User: A tryptophan lies among the strands of the bacterial protein YaeQ, on the face this minibinder is modelled against. How do the two meet?

Target: MAPKATVYKVTLQIADMDRGYYHDHQLTLAQHPSETDSRMMIRLLAFAMNASESLEFSKGLCVEDEPELWEKSLVGDIELWIEFGQSDEKWLRKASGRSKQVQLFAYGGRAVPIWWQQNEKALERYKNLKVWNVPEEAVKQMGDLVTRNMELQYNISDGEIWLSSDLGSVQFTPEILKLSV

Starting binder: SREAEEFLLAIIDYMEKLFRKFYREVKELPEGDQRILRRNVEKVRRSFEETVRVKRGEGFSKAQWDRVFIEQTKKLKAVLKELHERIREERRR

The predicted pose of the binder on its target:
Amino acid sequence: MAPKATVYKVTLQIADMDRGYYHDHQLTLAQHPSETDSRMMIRLLAFAMNASESLEFSKGLCVEDEPELWEKSLVGDIELWIEFGQSDEKWLRKASGRSKQVQLFAYGGRAVPIWWQQNEKALERYKNLKVWNVPEEAVKQMGDLVTRNMELQYNISDGEIWLSSDLGSVQFTPEILKLSV
Amino acid sequence: SREAEEFLLAIIDYMEKLFRKFYREVKELPEGDQRILRRNVEKVRRSFEETVRVKRGEGFSKAQWDRVFIEQTKKLKAVLKELHERIREERRR
């Protein structure tokens, strides 16, 4: 019997001055037993930074290797494919070939520069790939905000994230490792 | 406490960055629109500055300052949304 996911309810209030996006979202997130609180919050960060009416989390039971987070057009084209962690080149090649844009949110502190040094040349060919590094302290602090019912406020300006809740706040700027062209 | 004061200074710095970004971007609009939005953001700014002045004297904790920040950014959200909606309309012309 597969372990059961824990379900979280999230009210997400976004004020993104970089994109001019000022909307609230009511989200239900499934957290599998192998996913840490910090990892789930990285998924929420990616959602907040790219939020639209069409961006959605995958239904979670992907047999065909779908992303965790994606945006599709009305006709089914994949506009944005979002990946997490130190993904390998073969997987990112698949995402890049199937999507108009791909974003990867890397995390893991000192492991990220090592992974990037090993993969940078292979990944530079993917013109539609953007790569972020989420600072290790921010990852830890975001995990500390997790509750079963979260009210989160994201304020985004000049790439700086200020995430606030009743339990505290986190301020950081995600590092850009690769820009799309 | 020292921790609360450091956090307050971080809040002040962040809010000033947001106000500065507003003043820079509002210049894309016609003067009439600018006047309206400047008046609205100045109300938020005055409210924030007054809140900081009064509550700093009361010795607010870090958690209390975090609540102040949340409430002040909610007030600012409506003005920022209006700003960017009008900028998008201007860019379509």

Reply: The target's Trp162 is covered by the binder's Phe7, Ile11 and Tyr14 from helix 1 and Phe69 from helix 3. Helix 3 runs across the sheet, from the target's Ser169 to its Met17 and Tyr22. All structures and binding changes here are computed predictions, not laboratory observations.

User: In helix 1, the binder's Lys21 rests on the target's Met17 and forms salt bridges with its Asp18 and Asp158. Phenylalanine in place of Lys21 would impair recognition. True?

Reply: Not true; predicted recognition improves, and this variant becomes the baseline. The ring keeps the Met17 contact without the salt bridges. Elsewhere, the binder's Lys17 gains a hydrogen bond to the target's Ser157 backbone, and the binder's His84 leaves Met17. An aromatic ring probably suits the nonpolar methionine better than lysine does.

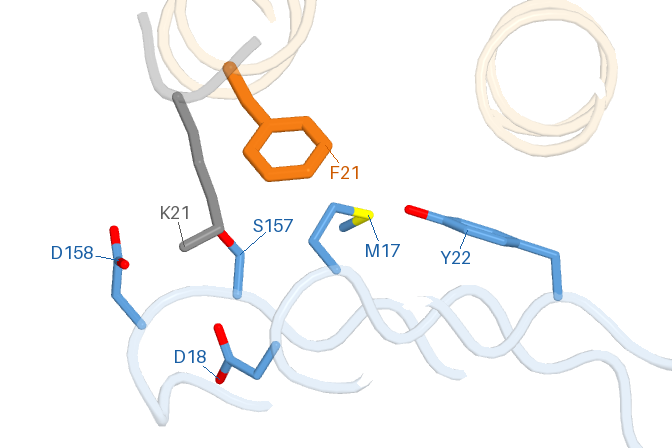
Phenylalanine (orange) in place of Lys21 (gray), with the target's Met17, Asp18, Tyr22, Ser157 and Asp158 in blue. Dashes in these pictures mark polar contacts in a single prediction; the text goes by what most predictions agree on, which may be fewer bonds.

User: Leu80, in helix 3, lies against the target's Met17 and Tyr22. Does phenylalanine in its place hurt or help binding?

Reply: It helps in the predictions, and is carried forward. Phe80 touches the same two residues, so the gain may come from a larger, flatter side chain fitting them more fully.

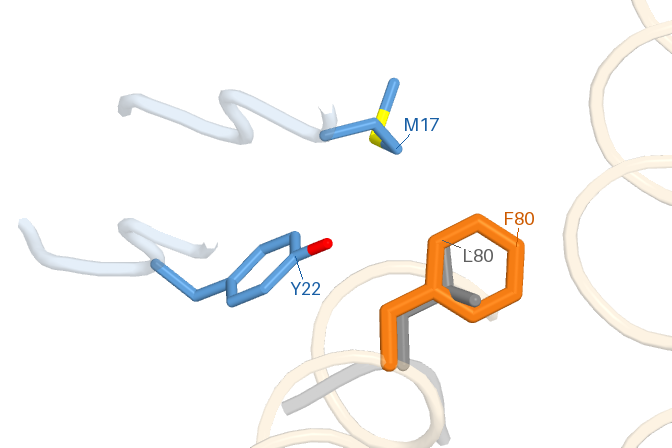
Phenylalanine in place of Leu80, beside the target's Met17 and Tyr22.

User: Is tyrosine in place of Phe80, against that same pair, tolerated without loss of affinity?

Reply: No, predicted affinity falls sharply, and Phe80 stays. The variant cannot be placed reliably on the target, so there are no contacts to explain the loss.

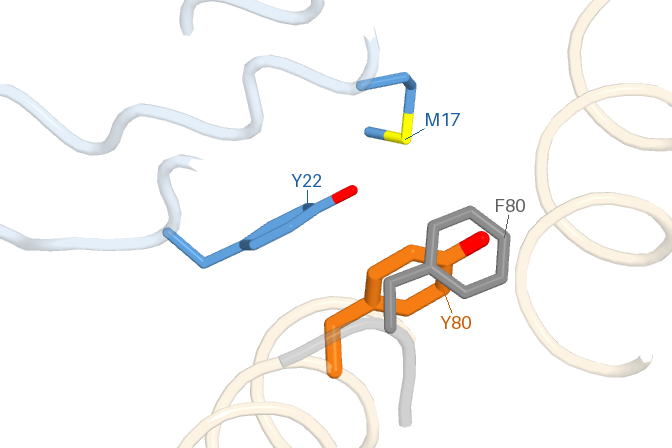
Tyrosine in place of Phe80, with the target's Met17 and Tyr22.

User: Asp66, in helix 3, only grazes the target's Ser164, Ser165, Gly168 and Ser169. Asparagine in its place would impair recognition. True?

Reply: Not true; modelled recognition improves greatly, and Asn66 joins the baseline. It lies against Gly168 and hydrogen-bonds to Ser169 and the backbone of Ser165. Those bonds could be responsible, or the benefit could lie in removing a negative charge near the target's Asp166.

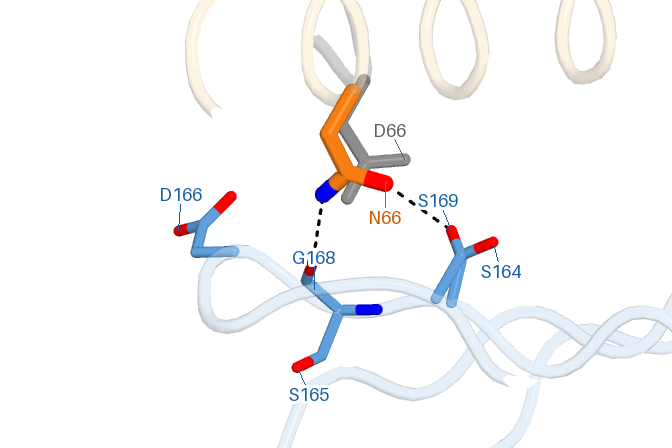
Asparagine in place of Asp66, near the target's Ser165, Asp166, Gly168 and Ser169.

User: Lys77, in helix 3, touches the target's Ile14, Ala15 and Tyr22, bonds to the Ile14 backbone and forms a salt bridge with Asp24. Say whether alanine in its place hurts or helps.

Reply: Neither, by prediction, so the baseline keeps lysine. Alanine hardly reaches Ala15 and Tyr22, and the binder's Lys74 also loses its salt bridge. New contacts may compensate: the binder's Tyr14 and Leu18 meet the target's Ser157 and Met17, respectively.

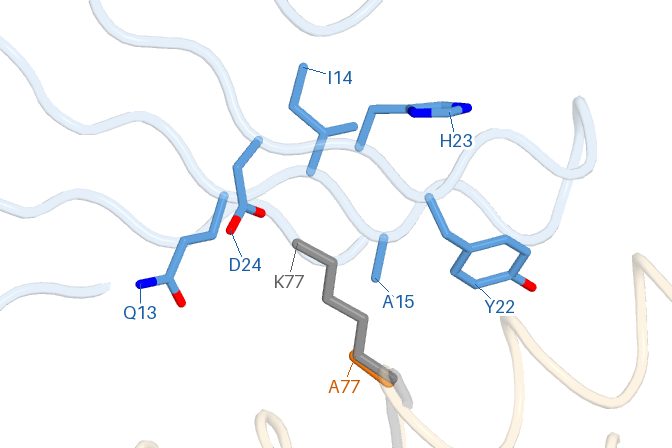
Alanine in place of Lys77, facing the target's Ile14, Ala15, Tyr22 and Asp24.

User: His84, late in helix 3, contacts the target's Gly20 and Tyr22 and hydrogen-bonds to the Gly20 backbone. Is glutamine in its place tolerated?

Reply: Yes, with expected affinity about unchanged; His84 remains. Glutamine touches both residues, while the binder's Arg88 takes up a bond to the Gly20 backbone, possibly replacing the one lost.

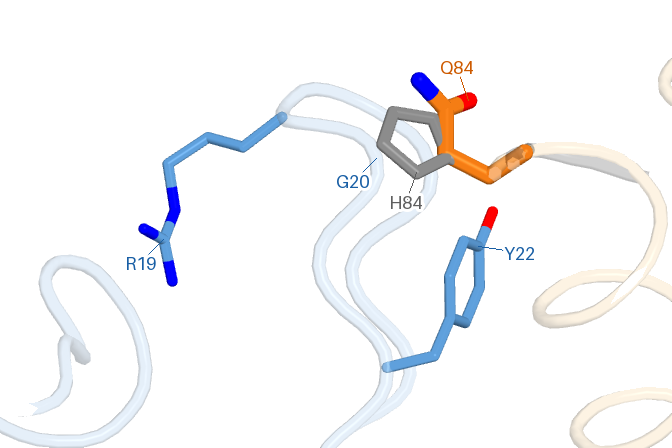
Glutamine in place of His84, by the target's Arg19, Gly20 and Tyr22.

User: With Asn66 now in the baseline, Phe80 still sits on the target's Met17 and Tyr22. Tyrosine in place of Phe80 would impair recognition here. True?

Reply: True, computed recognition is impaired, and phenylalanine is kept. This time tyrosine is modelled against both residues, so the contacts alone give no explanation. Its hydroxyl may be costly to bury in a largely nonpolar spot, which would fit both tyrosine variants.

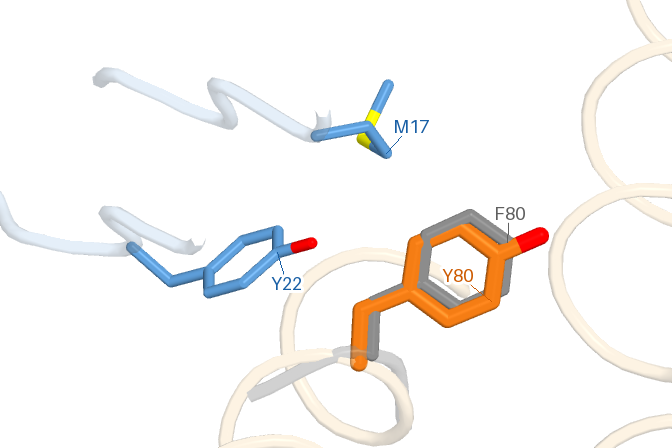
Tyrosine in place of Phe80, next to the target's Met17 and Tyr22.

User: Ile70, in helix 3, rests on the target's Ser164 and Ser165, and its backbone bonds to the target's Gln153. Does histidine in its place hurt or help?

Reply: It hurts predicted binding and is dropped. Histidine touches both serines and hydrogen-bonds to Ser164, but the Gln153 bond disappears. The binder's Lys77 also loses its backbone bond to the target, though Leu18 gains contact with the target's Met17. The polar ring probably seats the helix less well than isoleucine does.

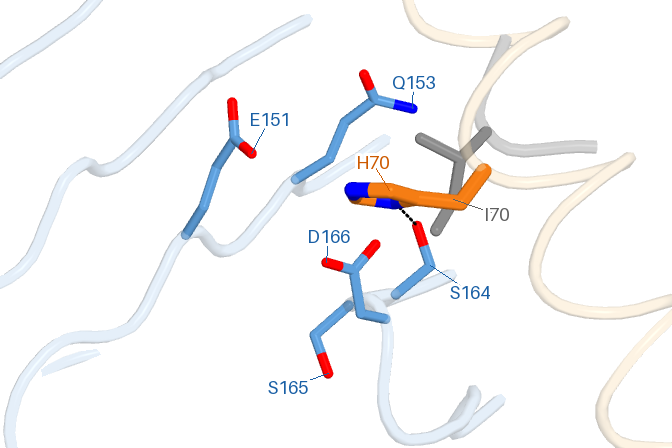
Histidine in place of Ile70, with the target's Gln153, Ser164 and Ser165.

User: Ile11, in helix 1, leans on the target's Trp162. Is valine in its place tolerated without loss of affinity?

Reply: Yes, modelled affinity holds steady, and the baseline stands. Valine still reaches the tryptophan, suggesting that isoleucine's extra carbon adds little.

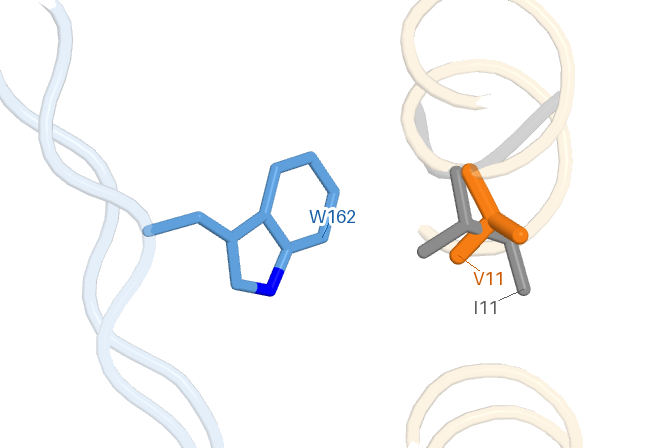
Valine in place of Ile11, beside the target's Trp162.

User: Its neighbour Ala10 also touches Trp162. Arginine in place of Ala10 would impair recognition. True?

Reply: Not true; recognition is predicted to stay level, and alanine stays. Arginine keeps the tryptophan contact and adds a hydrogen bond to the target's Gln171. That bond may only repay the cost of restraining a long, flexible side chain.

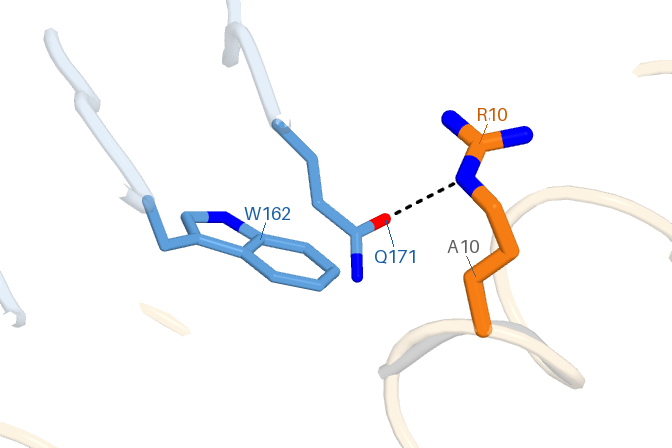
Arginine in place of Ala10, with the target's Trp162 and Gln171.

User: Back at the binder's His84, on the target's Gly20 and Tyr22, say whether methionine in its place hurts or helps.

Reply: Neither, in the predictions, so it is not adopted. Like glutamine, methionine touches both residues while the binder's Arg88 bonds to the Gly20 backbone. The binder's Tyr14 also bonds to the target's Ser157. Covering this spot seems not to require histidine's particular chemistry.

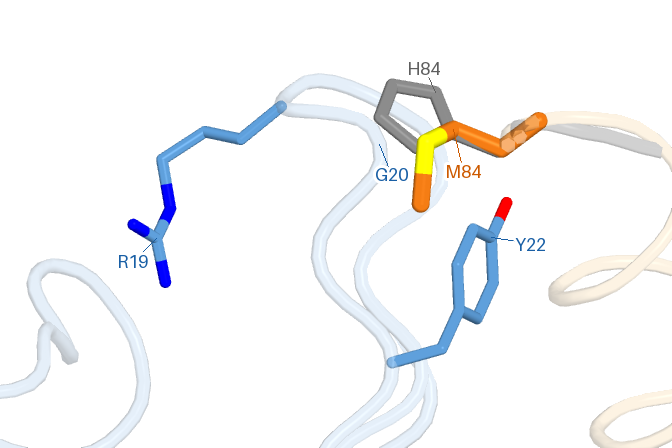
Methionine in place of His84, near the target's Arg19, Gly20 and Tyr22.

User: Is alanine in place of Ile70, which meets the target's Gln153, Ser164 and Ser165, tolerated?

Reply: No, computed affinity drops steeply, and Ile70 is retained. Alanine loses both serines and only brushes Gln153. The binder's Lys74 loses its salt bridge too, and new contacts from its Lys17 to the target's Ser157 and Asp158 do not make up the difference. Together with histidine, this suggests a need for well-fitted nonpolar bulk.

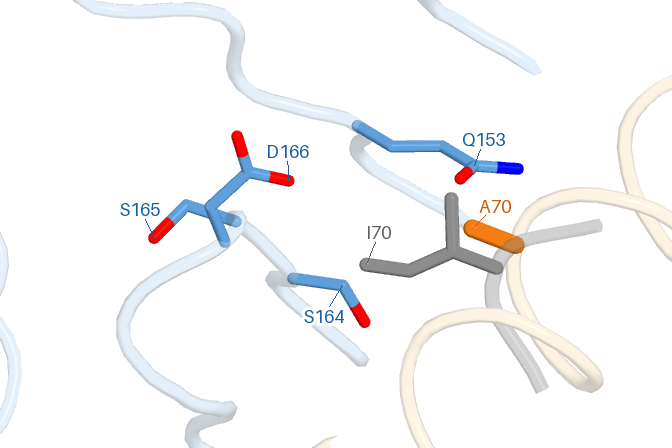
Alanine in place of Ile70, facing the target's Gln153, Ser164 and Ser165.

User: That salt bridge joins Lys74, in helix 3, to the target's Glu151. Histidine in place of Lys74 would impair recognition. True?

Reply: Not true; expected recognition stays steady, as does the baseline. Histidine merely skims the target's Gln13 and Gln153, and the binder's Lys77 loses its bond to the target's Ile14. The missing salt bridge apparently contributes little, as is common where water competes for the charges.

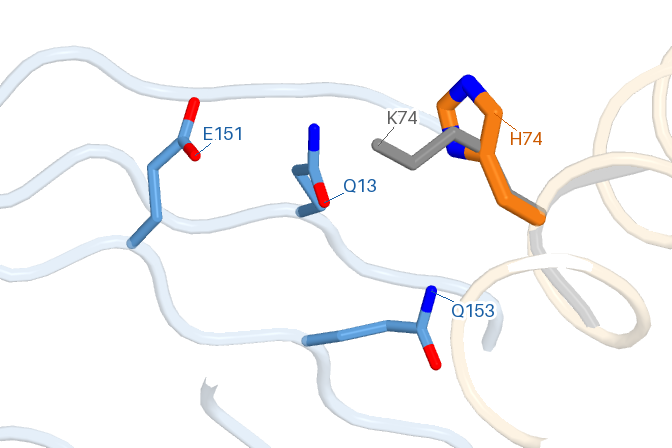
Histidine in place of Lys74, with the target's Gln13, Glu151 and Gln153.

User: The binder's Lys77 spans the target's Ile14, Ala15, Tyr22 and Asp24. Does arginine in its place hurt or help?

Reply: Neither, as modelled, and lysine remains. Arginine preserves those contacts and adds a bond to the target's His23 backbone, while the binder's Leu18 reaches the target's Met17. Since alanine also makes little difference, this side chain seems less important than its many contacts suggest.

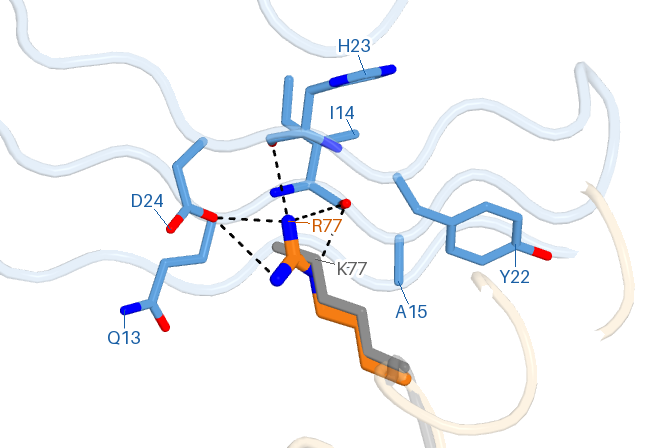
Arginine in place of Lys77, by the target's Ile14, Ala15, Tyr22, His23 and Asp24.

User: Is arginine in place of Lys74, the partner of the target's Glu151, tolerated without loss of affinity?

Reply: Yes, predicted affinity is about the same, and Lys74 stays. Despite keeping the charge, arginine makes only glancing contact with the target's Gln13, Glu151 and Gln153, again implying a dispensable salt bridge.

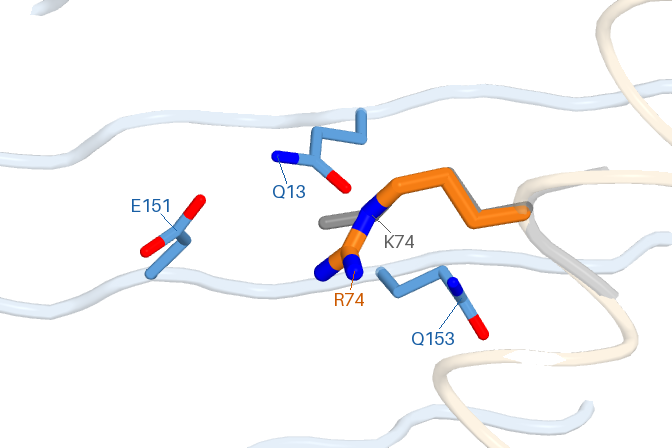
Arginine in place of Lys74, near the target's Gln13, Glu151 and Gln153.

User: The binder's Asn66 touches the target's Gly168 and bonds to its Ser165 and Ser169. Leucine in place of Asn66 would impair recognition. True?

Reply: Not true; computed recognition holds, and the baseline keeps asparagine. Leucine retains Gly168 but forms neither hydrogen bond, and the binder's Phe7 loses touch with Ser169. Asparagine's advantage over aspartate therefore probably owes more to shedding the charge than to those bonds.

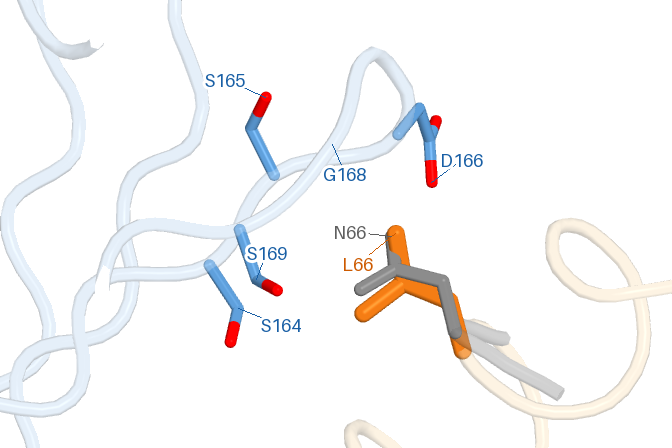
Leucine in place of Asn66, beside the target's Ser165, Asp166, Gly168 and Ser169.

User: Which design ranks best overall?

Reply: The one with phenylalanine in place of Lys21, phenylalanine in place of Leu80 and asparagine in place of Asp66. It is predicted to bind far better than the start.

Its sequence: SREAEEFLLAIIDYMEKLFRFFYREVKELPEGDQRILRRNVEKVRRSFEETVRVKRGEGFSKAQWNRVFIEQTKKLKAVFKELHERIREERRR

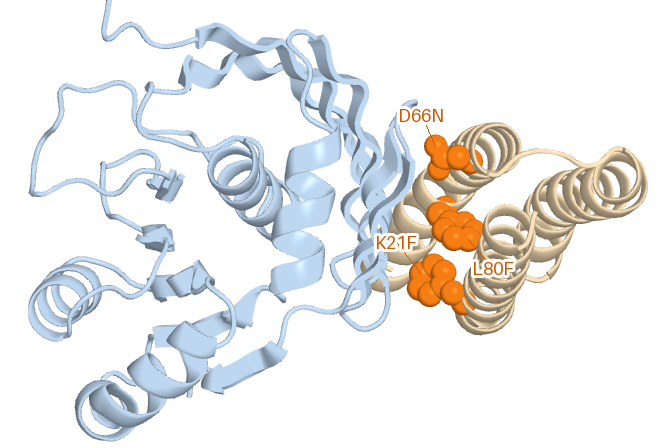
The whole final complex, with the target pale blue, the binder pale orange and the side chains that differ from the start as orange spheres.

User: What does this target want from a binder?

Reply: The predictions favor phenylalanine at binder positions 21 and 80, both against the target's Met17 and the latter also against its Tyr22. They favor isoleucine at 70, over the target's Ser164 and Ser165, and an uncharged residue at 66, whether asparagine or leucine. The target's Trp162 stays covered by the binder's Phe7, Ala10, Ile11, Tyr14 and Phe69, although no variant tests those aromatic rings.

There is latitude at binder positions 10, 11, 74, 77 and 84, where the mutations tried leave predicted binding about level, even when they add hydrogen bonds. The choices to avoid are aspartate at 66, tyrosine at 80, and histidine or especially alanine at 70.